Designing a nanobody against a DUF433 protein

A surface that sets oily side chains beside acidic ones poses a double problem: a binder must cover the first while leaving the second either water or a polar partner. The site considered here, on a DUF433 domain-containing protein from Flavobacteriaceae, presented that mixture across its helices and loops. All structures and binding effects described here, however plausible, were computed rather than measured.

Target sequence: MKIKRRIQVHPTDIQNITGFSLRHSQRILKRLKEMKGKSKNQIITTQELADYLGIDLEIVQDYIDY

Starting nanobody: AVQLQASGGGFVQPGGSLRLSCAASGFTSSINSMGWFRQAPGKEREFVSAIASSIPITYYADSVKGRFTISRDNSKNTVYLQMNSLRAEDTATYYCAASLKNLSKSESYYNYWGQGTQVTVSS

Predicted complex (target, then binder):
Amino acid sequence: MKIKRRIQVHPTDIQNITGFSLRHSQRILKRLKEMKGKSKNQIITTQELADYLGIDLEIVQDYIDY
Amino acid sequence: AVQLQASGGGFVQPGGSLRLSCAASGFTSSINSMGWFRQAPGKEREFVSAIASSIPITYYADSVKGRFTISRDNSKNTVYLQMNSLRAEDTATYYCAASLKNLSKSESYYNYWGQGTQVTVSS
């Protein structure tokens, strides 16, 4: 059975990974959606954040788990 | 090419502190992240900590969380590892490494390696 991991990035995930304020992390998420050409209903995935930050997906997932 | 020079190792008593430095030279603008690995005699080299170059994202092995702090000075192309509350099991050769792509726990992602600096924690 496959262990399911969250793929949607929230501002608090960015905050935990980067150490930036919540407000700054919210702005980063908004900018990343704009850079990717996403509508307001589309998510940023953990892989997209990992690529943007230049860190392995495994590290992003370690921060996001629970 | 990128050259890495590690320094700051030494002999310290348990509970003591040391600060390691890793200076990068050459094509340093290509570096995505820098980090530290360590190898004790008879053991495999293991990940310690890494820091990304652009956004100061840090990551630590569980065994060193709360005791070690990685930081960088981009103006000097130098990464530091502040090691506090040192224990005998921290005794190892510490290697600085640089990755061109991603910050990773896996040594296979690191293309450039320094010579290493010895840290010995003993009574």

Residues were numbered sequentially along each chain, not by an antibody scheme. Each variant was made from, and compared with, the working design, meaning the best so far.

The first mutation, L103S, replaced a CDR3 leucine that lay against target Ile55 and made backbone-to-backbone hydrogen bonds with target Gly54 and Asp56. Predicted binding was greatly reduced, and no reliable bound arrangement emerged. Serine has the same backbone groups, so the leucine side chain probably helped hold them in register.

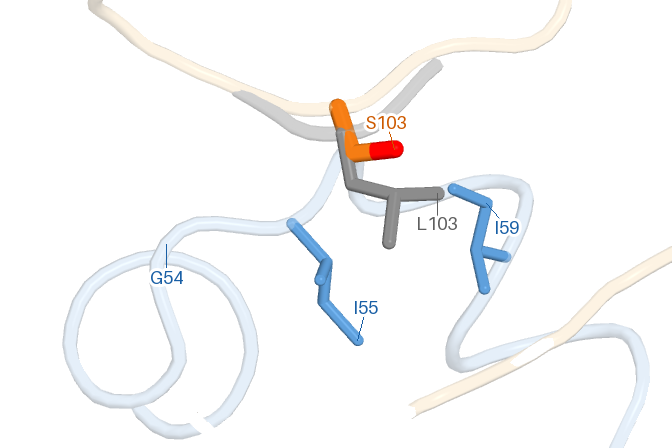
L103S, with the old side chain in gray, the new one in orange, and target Gly54, Ile55 and Ile59 in blue. Each close-up shows one of several predicted models, with close polar atoms joined by dashes; some don't hold up in repeat predictions, and the text doesn't count them.

T58W altered a CDR2 threonine whose backbone hydrogen-bonded to target Tyr63. The variant ranked lower. Tryptophan only grazed Tyr63, and binder Ile55 left target Thr18 and Phe20, although binder Pro56 reached Phe20. The bulky ring may have displaced the loop.

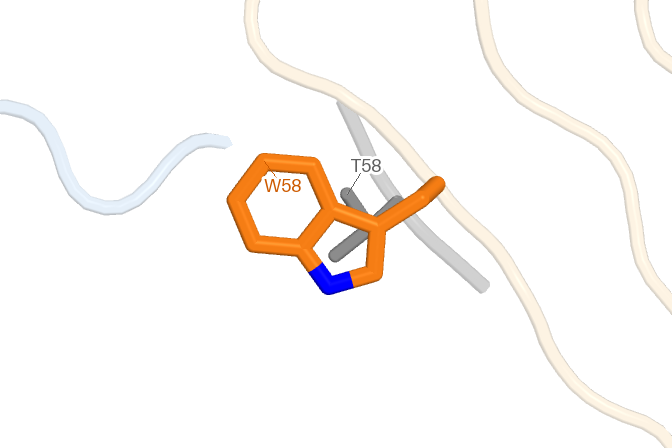
The T58W mutation, with no target residue near enough to draw.

T58V, Y59A and N102R came together. Besides the Thr58 backbone bond, binder Tyr59 had touched target Ile59, Asp62 and Tyr63, hydrogen-bonding to Asp62, while binder Asn102 had touched target Gly54 and Ile55 and hydrogen-bonded to Asp56. The combination was expected to reduce affinity. Valine kept the backbone bond and arginine formed salt bridges with target Asp51 and Asp56, but alanine reached only Ile59, and binder Ile55 lost its packing. The losses perhaps outweighed the new charge pairs, though no mutation was isolated.

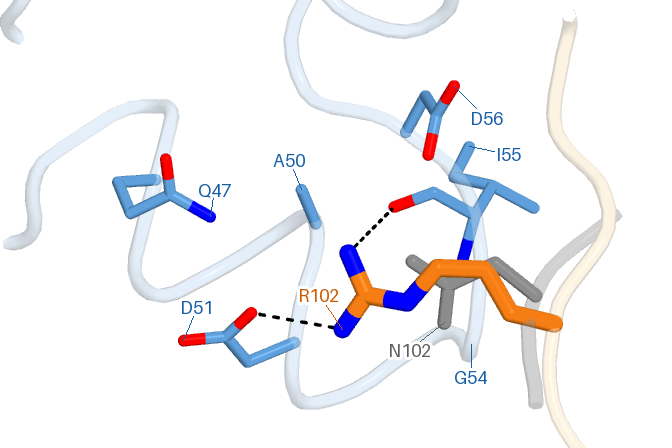
N102R near target Asp51, Gly54, Ile55 and Asp56.

S104N enlarged a CDR3 serine that hydrogen-bonded to target Asp56. Predicted binding was reduced. Asparagine kept the bond and added packing against Asp56, while binder Ile55 lost target Thr18. These small shifts did not clearly explain the result.

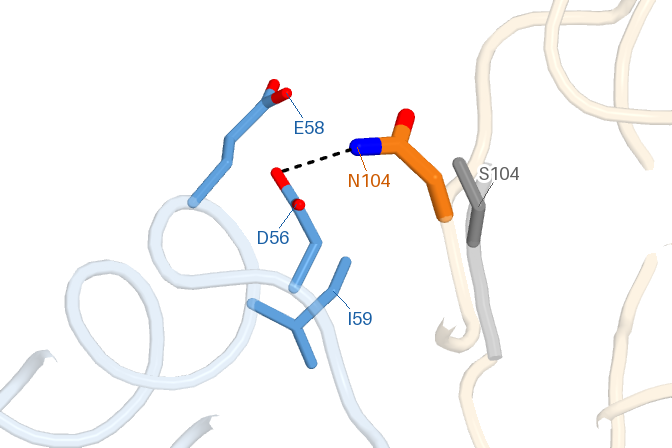
S104N beside target Asp56, Glu58 and Ile59.

I55S removed the CDR2 isoleucine that rested on target Thr18 and Phe20. Predicted binding was essentially unchanged, and the mutation was not kept. Serine made no lasting contact, but binder Pro56 settled against Phe20, possibly compensating.

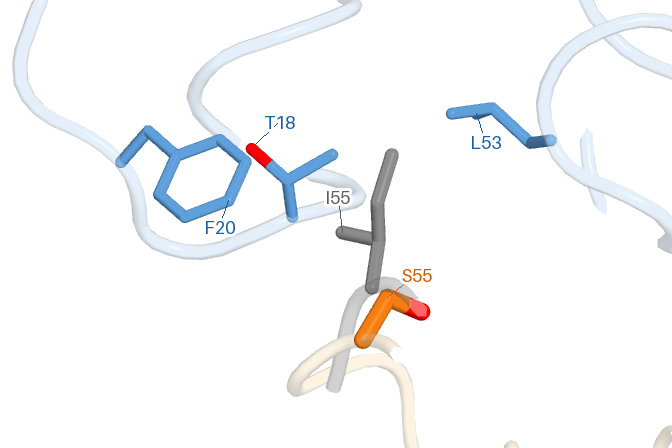
I55S with target Thr18, Phe20 and Leu53.

Another variant combined P56W, S104V and K105H. Binder Pro56 had brushed target Thr18, Ser104 had bonded to target Asp56, and Lys105 had formed salt bridges with target Glu58 and Asp62. It ranked far lower and could not be placed on the target with confidence. Removing two partners of the acidic residues was a plausible cause, though the tryptophan may also have interfered.

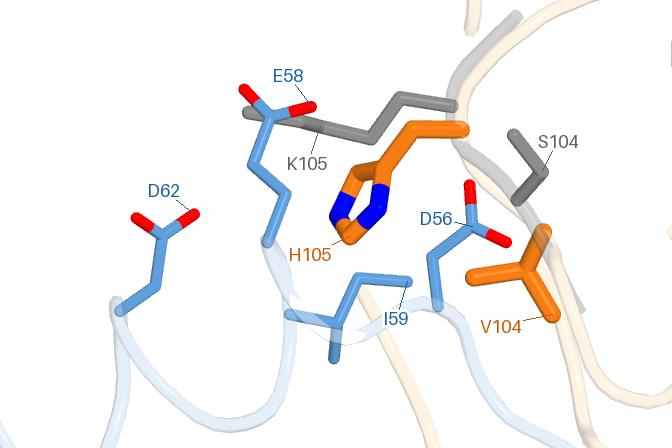
K105H and S104V laid onto the earlier design's pose, with target Asp56, Glu58, Ile59 and Asp62.

I57Y changed the CDR2 residue nestled among target Ile17, Thr18, Leu53 and Ile55. This mutation was expected to reduce affinity. The bound geometry became uncertain; perhaps this largely nonpolar patch accommodated a hydroxyl-bearing ring poorly.

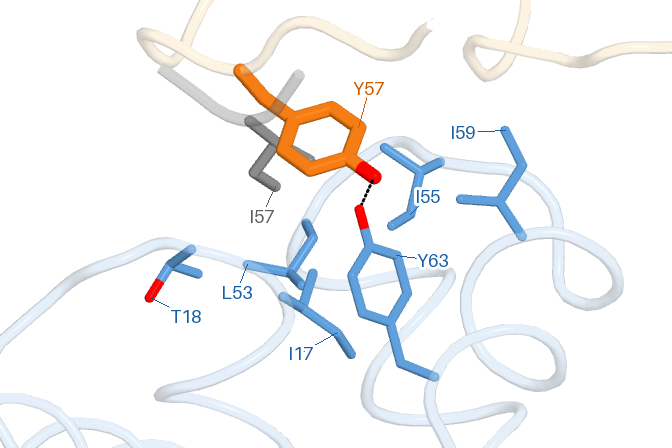
I57Y among target Ile17, Thr18, Leu53, Ile55, Ile59 and Tyr63.

I57F was tried with Y59I and Y109H, changing that same isoleucine, the tyrosine bonded to target Asp62, and a CDR3 tyrosine that skimmed target Asp56. The variant ranked about level, so the starting sequence remained the working design. Phenylalanine contacted target Ile17, Ile55, Ile59 and Tyr63, the new isoleucine touched only target Ile59, and histidine had no stable partner. Binder Asn32 gained a hydrogen bond to the target Gly54 backbone, binder Ile55 shifted onto target Leu53 and Ile55, and binder Thr58 lost its backbone bond. The phenyl ring may have covered some surface vacated by the tyrosine at position 59.

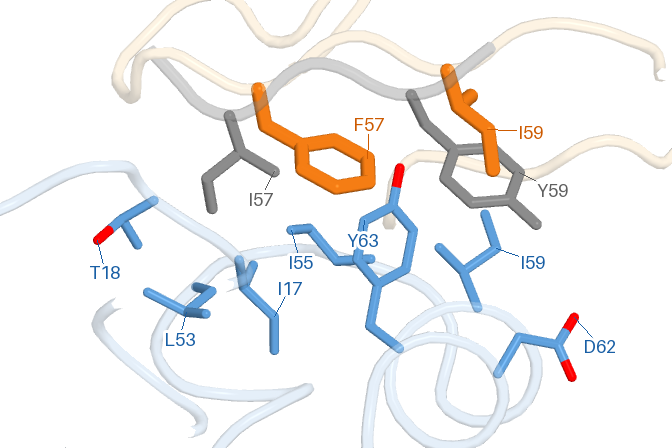
I57F and Y59I with target Ile17, Ile55, Ile59, Asp62 and Tyr63.

Y59M alone replaced the ring lying against target Ile59, Asp62 and Tyr63. Predicted binding was sharply reduced, with no dependable model of the complex. Flexible methionine presumably replaced neither the flat packing surface nor the hydrogen bond to Asp62.

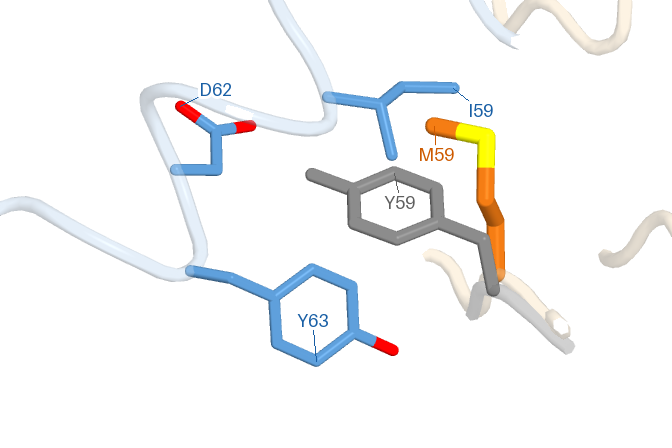
Y59M laid onto the earlier design's pose, beside target Ile59, Asp62 and Tyr63.

I55M returned to the binder isoleucine on target Thr18 and Phe20. Predicted binding was improved, and this variant became the working design. Methionine lay against Phe20, while binder Pro56 now touched both Thr18 and Phe20. An unbranched side chain may have let the proline approach while, unlike serine, keeping a nonpolar contact of its own.

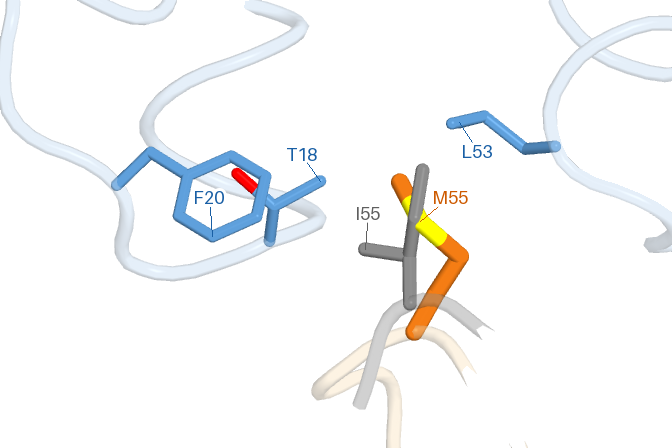
I55M with target Thr18, Phe20 and Leu53.

I57V, S104G and K105V together shortened the isoleucine in the nonpolar patch, the serine bonded to target Asp56, and the lysine paired with target Glu58 and Asp62. The variant ranked far lower. Binder Val57 retained only target Ile17 and Ile55, and the other two positions made glancing contacts. Thinner packing and lost polar bonds probably both contributed.

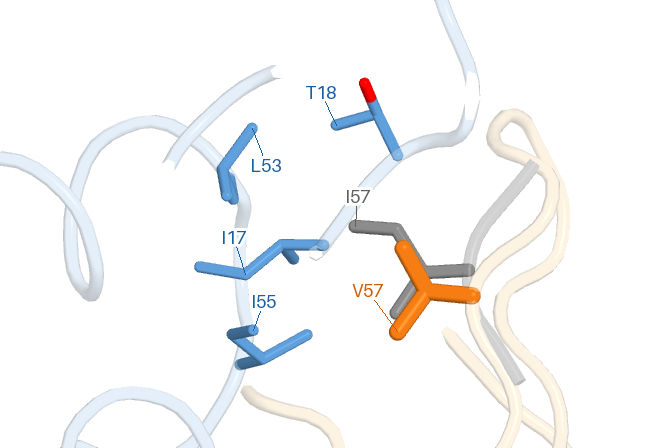
I57V with target Ile17, Thr18, Leu53 and Ile55.

A52S added a hydroxyl to a CDR2 residue with no persistent target contact. The mutation was expected to enhance affinity and joined Met55 in the working design. Serine also stayed off the target, but the hydrogen bond from binder Asn102 to target Asp56, seen in the starting design, reappeared. An indirect effect on loop shape was possible, though the contacts did not establish one.

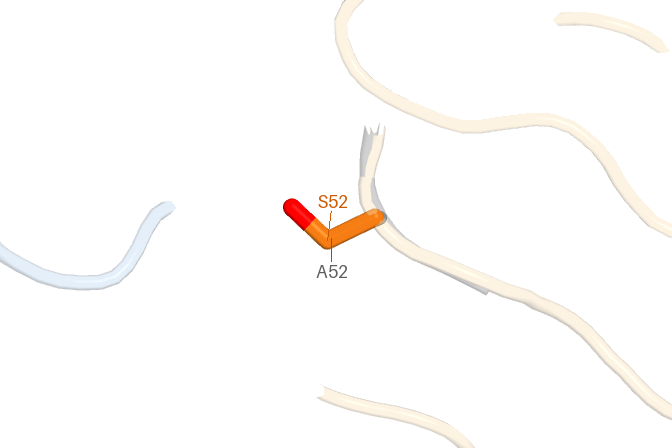
The A52S mutation, with no target residue near enough to draw.

Y59H put a smaller ring in place of the tyrosine on target Ile59, Asp62 and Tyr63. Predicted binding was reduced. Histidine touched all three and hydrogen-bonded to both Asp62 and Tyr63, and binder Lys105 reached target Ile59, but binder Asn102 lost its bond to target Asp56. That loss, or the more polar ring, may have outweighed the gains.

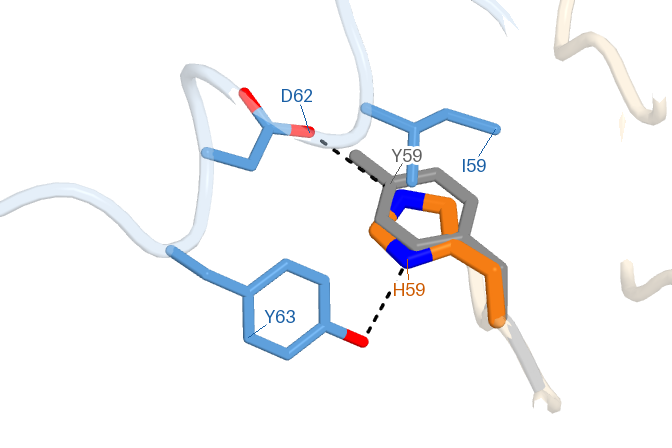
Y59H beside target Ile59, Asp62 and Tyr63.

M55L, K105R and Y109K were introduced together. In the working design, binder Met55 touched target Phe20 and Leu53, Lys105 paired with target Glu58 and Asp62, and Tyr109 rested on target Asp56. The variant ranked higher, and all three mutations were carried forward. Leucine touched Leu53, arginine kept both salt bridges, and the new lysine added one with Asp56. Binder Asn32 bonded to the target Gly54 backbone, while binder Tyr59 lost target Tyr63. Extra positive charge beside the acids was a likely benefit, but the individual effects could not be separated.

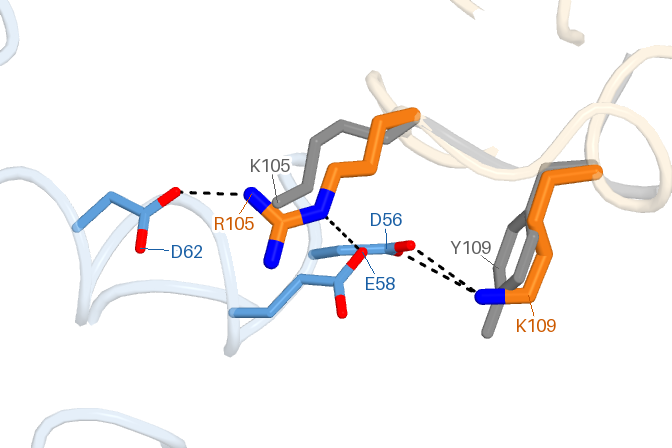
K105R and Y109K with target Asp56, Glu58 and Asp62.

I57V, K101S and K109I changed the isoleucine in the nonpolar patch, a lysine that grazed target Gly54, and the lysine paired with target Asp56. Together they were expected to reduce affinity greatly. Valine held only target Ile17 and Thr18, serine still grazed Gly54, and the salt bridge disappeared. As in the earlier valine variant, packing and positive charge were lost together, so either could have been responsible.

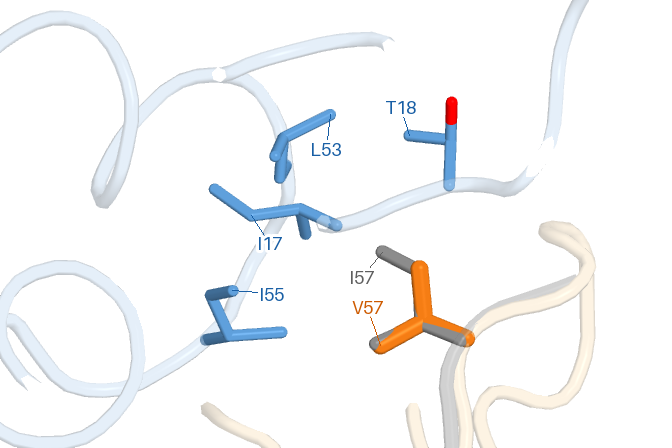
I57V among target Ile17, Thr18, Leu53 and Ile55.

P56E, Y59L and S104I replaced the proline on target Thr18 and Phe20, the tyrosine on target Ile59 and Asp62, and the serine bonded to target Asp56. Predicted binding was much reduced, and the nanobody's placement was unresolved. Removing two hydrogen-bond donors while adding negative charge probably suited this acidic site badly.

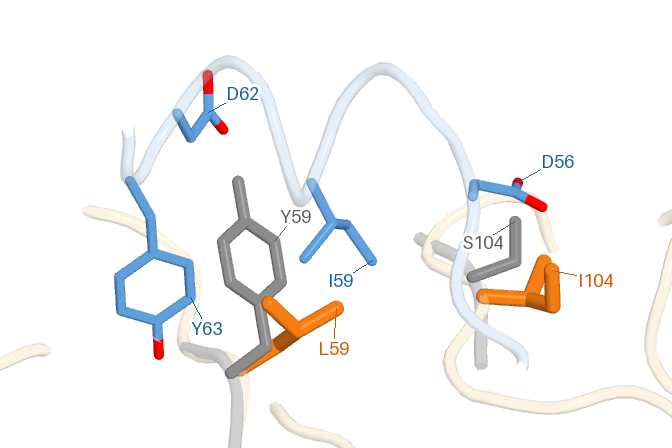
Y59L and S104I laid onto the earlier design's pose, with target Asp56, Ile59, Asp62 and Tyr63.

The best design overall carried A52S, I55L, K105R and Y109K. It ranked far higher than the start, and its predicted interface was moderately confident.

Final nanobody: AVQLQASGGGFVQPGGSLRLSCAASGFTSSINSMGWFRQAPGKEREFVSAISSSLPITYYADSVKGRFTISRDNSKNTVYLQMNSLRAEDTATYYCAASLKNLSRSESKYNYWGQGTQVTVSS

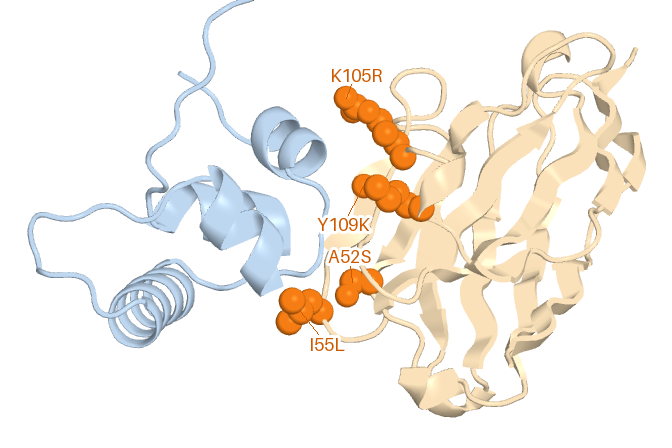
The final complex, with the target pale blue, the binder pale orange, and side chains that differ from the start as orange spheres.

In CDR2, the predictions favored nonpolar cover for the target's oily patch: Ile57 against target Ile17, Thr18, Leu53 and Ile55, Pro56 against target Thr18 and Phe20, and methionine or leucine at the more tolerant binder position 55. They also favored serine at 52, threonine over tryptophan at 58, and a tyrosine at 59 that both packed and hydrogen-bonded to target Asp62. Losing that tyrosine was tolerated only in the combination containing Phe57.

In CDR3, the predictions favored Leu103 with its backbone paired to the target loop, the small donors Asn102 and Ser104 at target Asp56, and positive side chains at 105 and 109 facing target Glu58, Asp62 and Asp56. They disfavored tyrosine at binder position 57, serine at 103, asparagine at 104, and combinations that thinned the nonpolar packing while depriving the target's acids of their partners.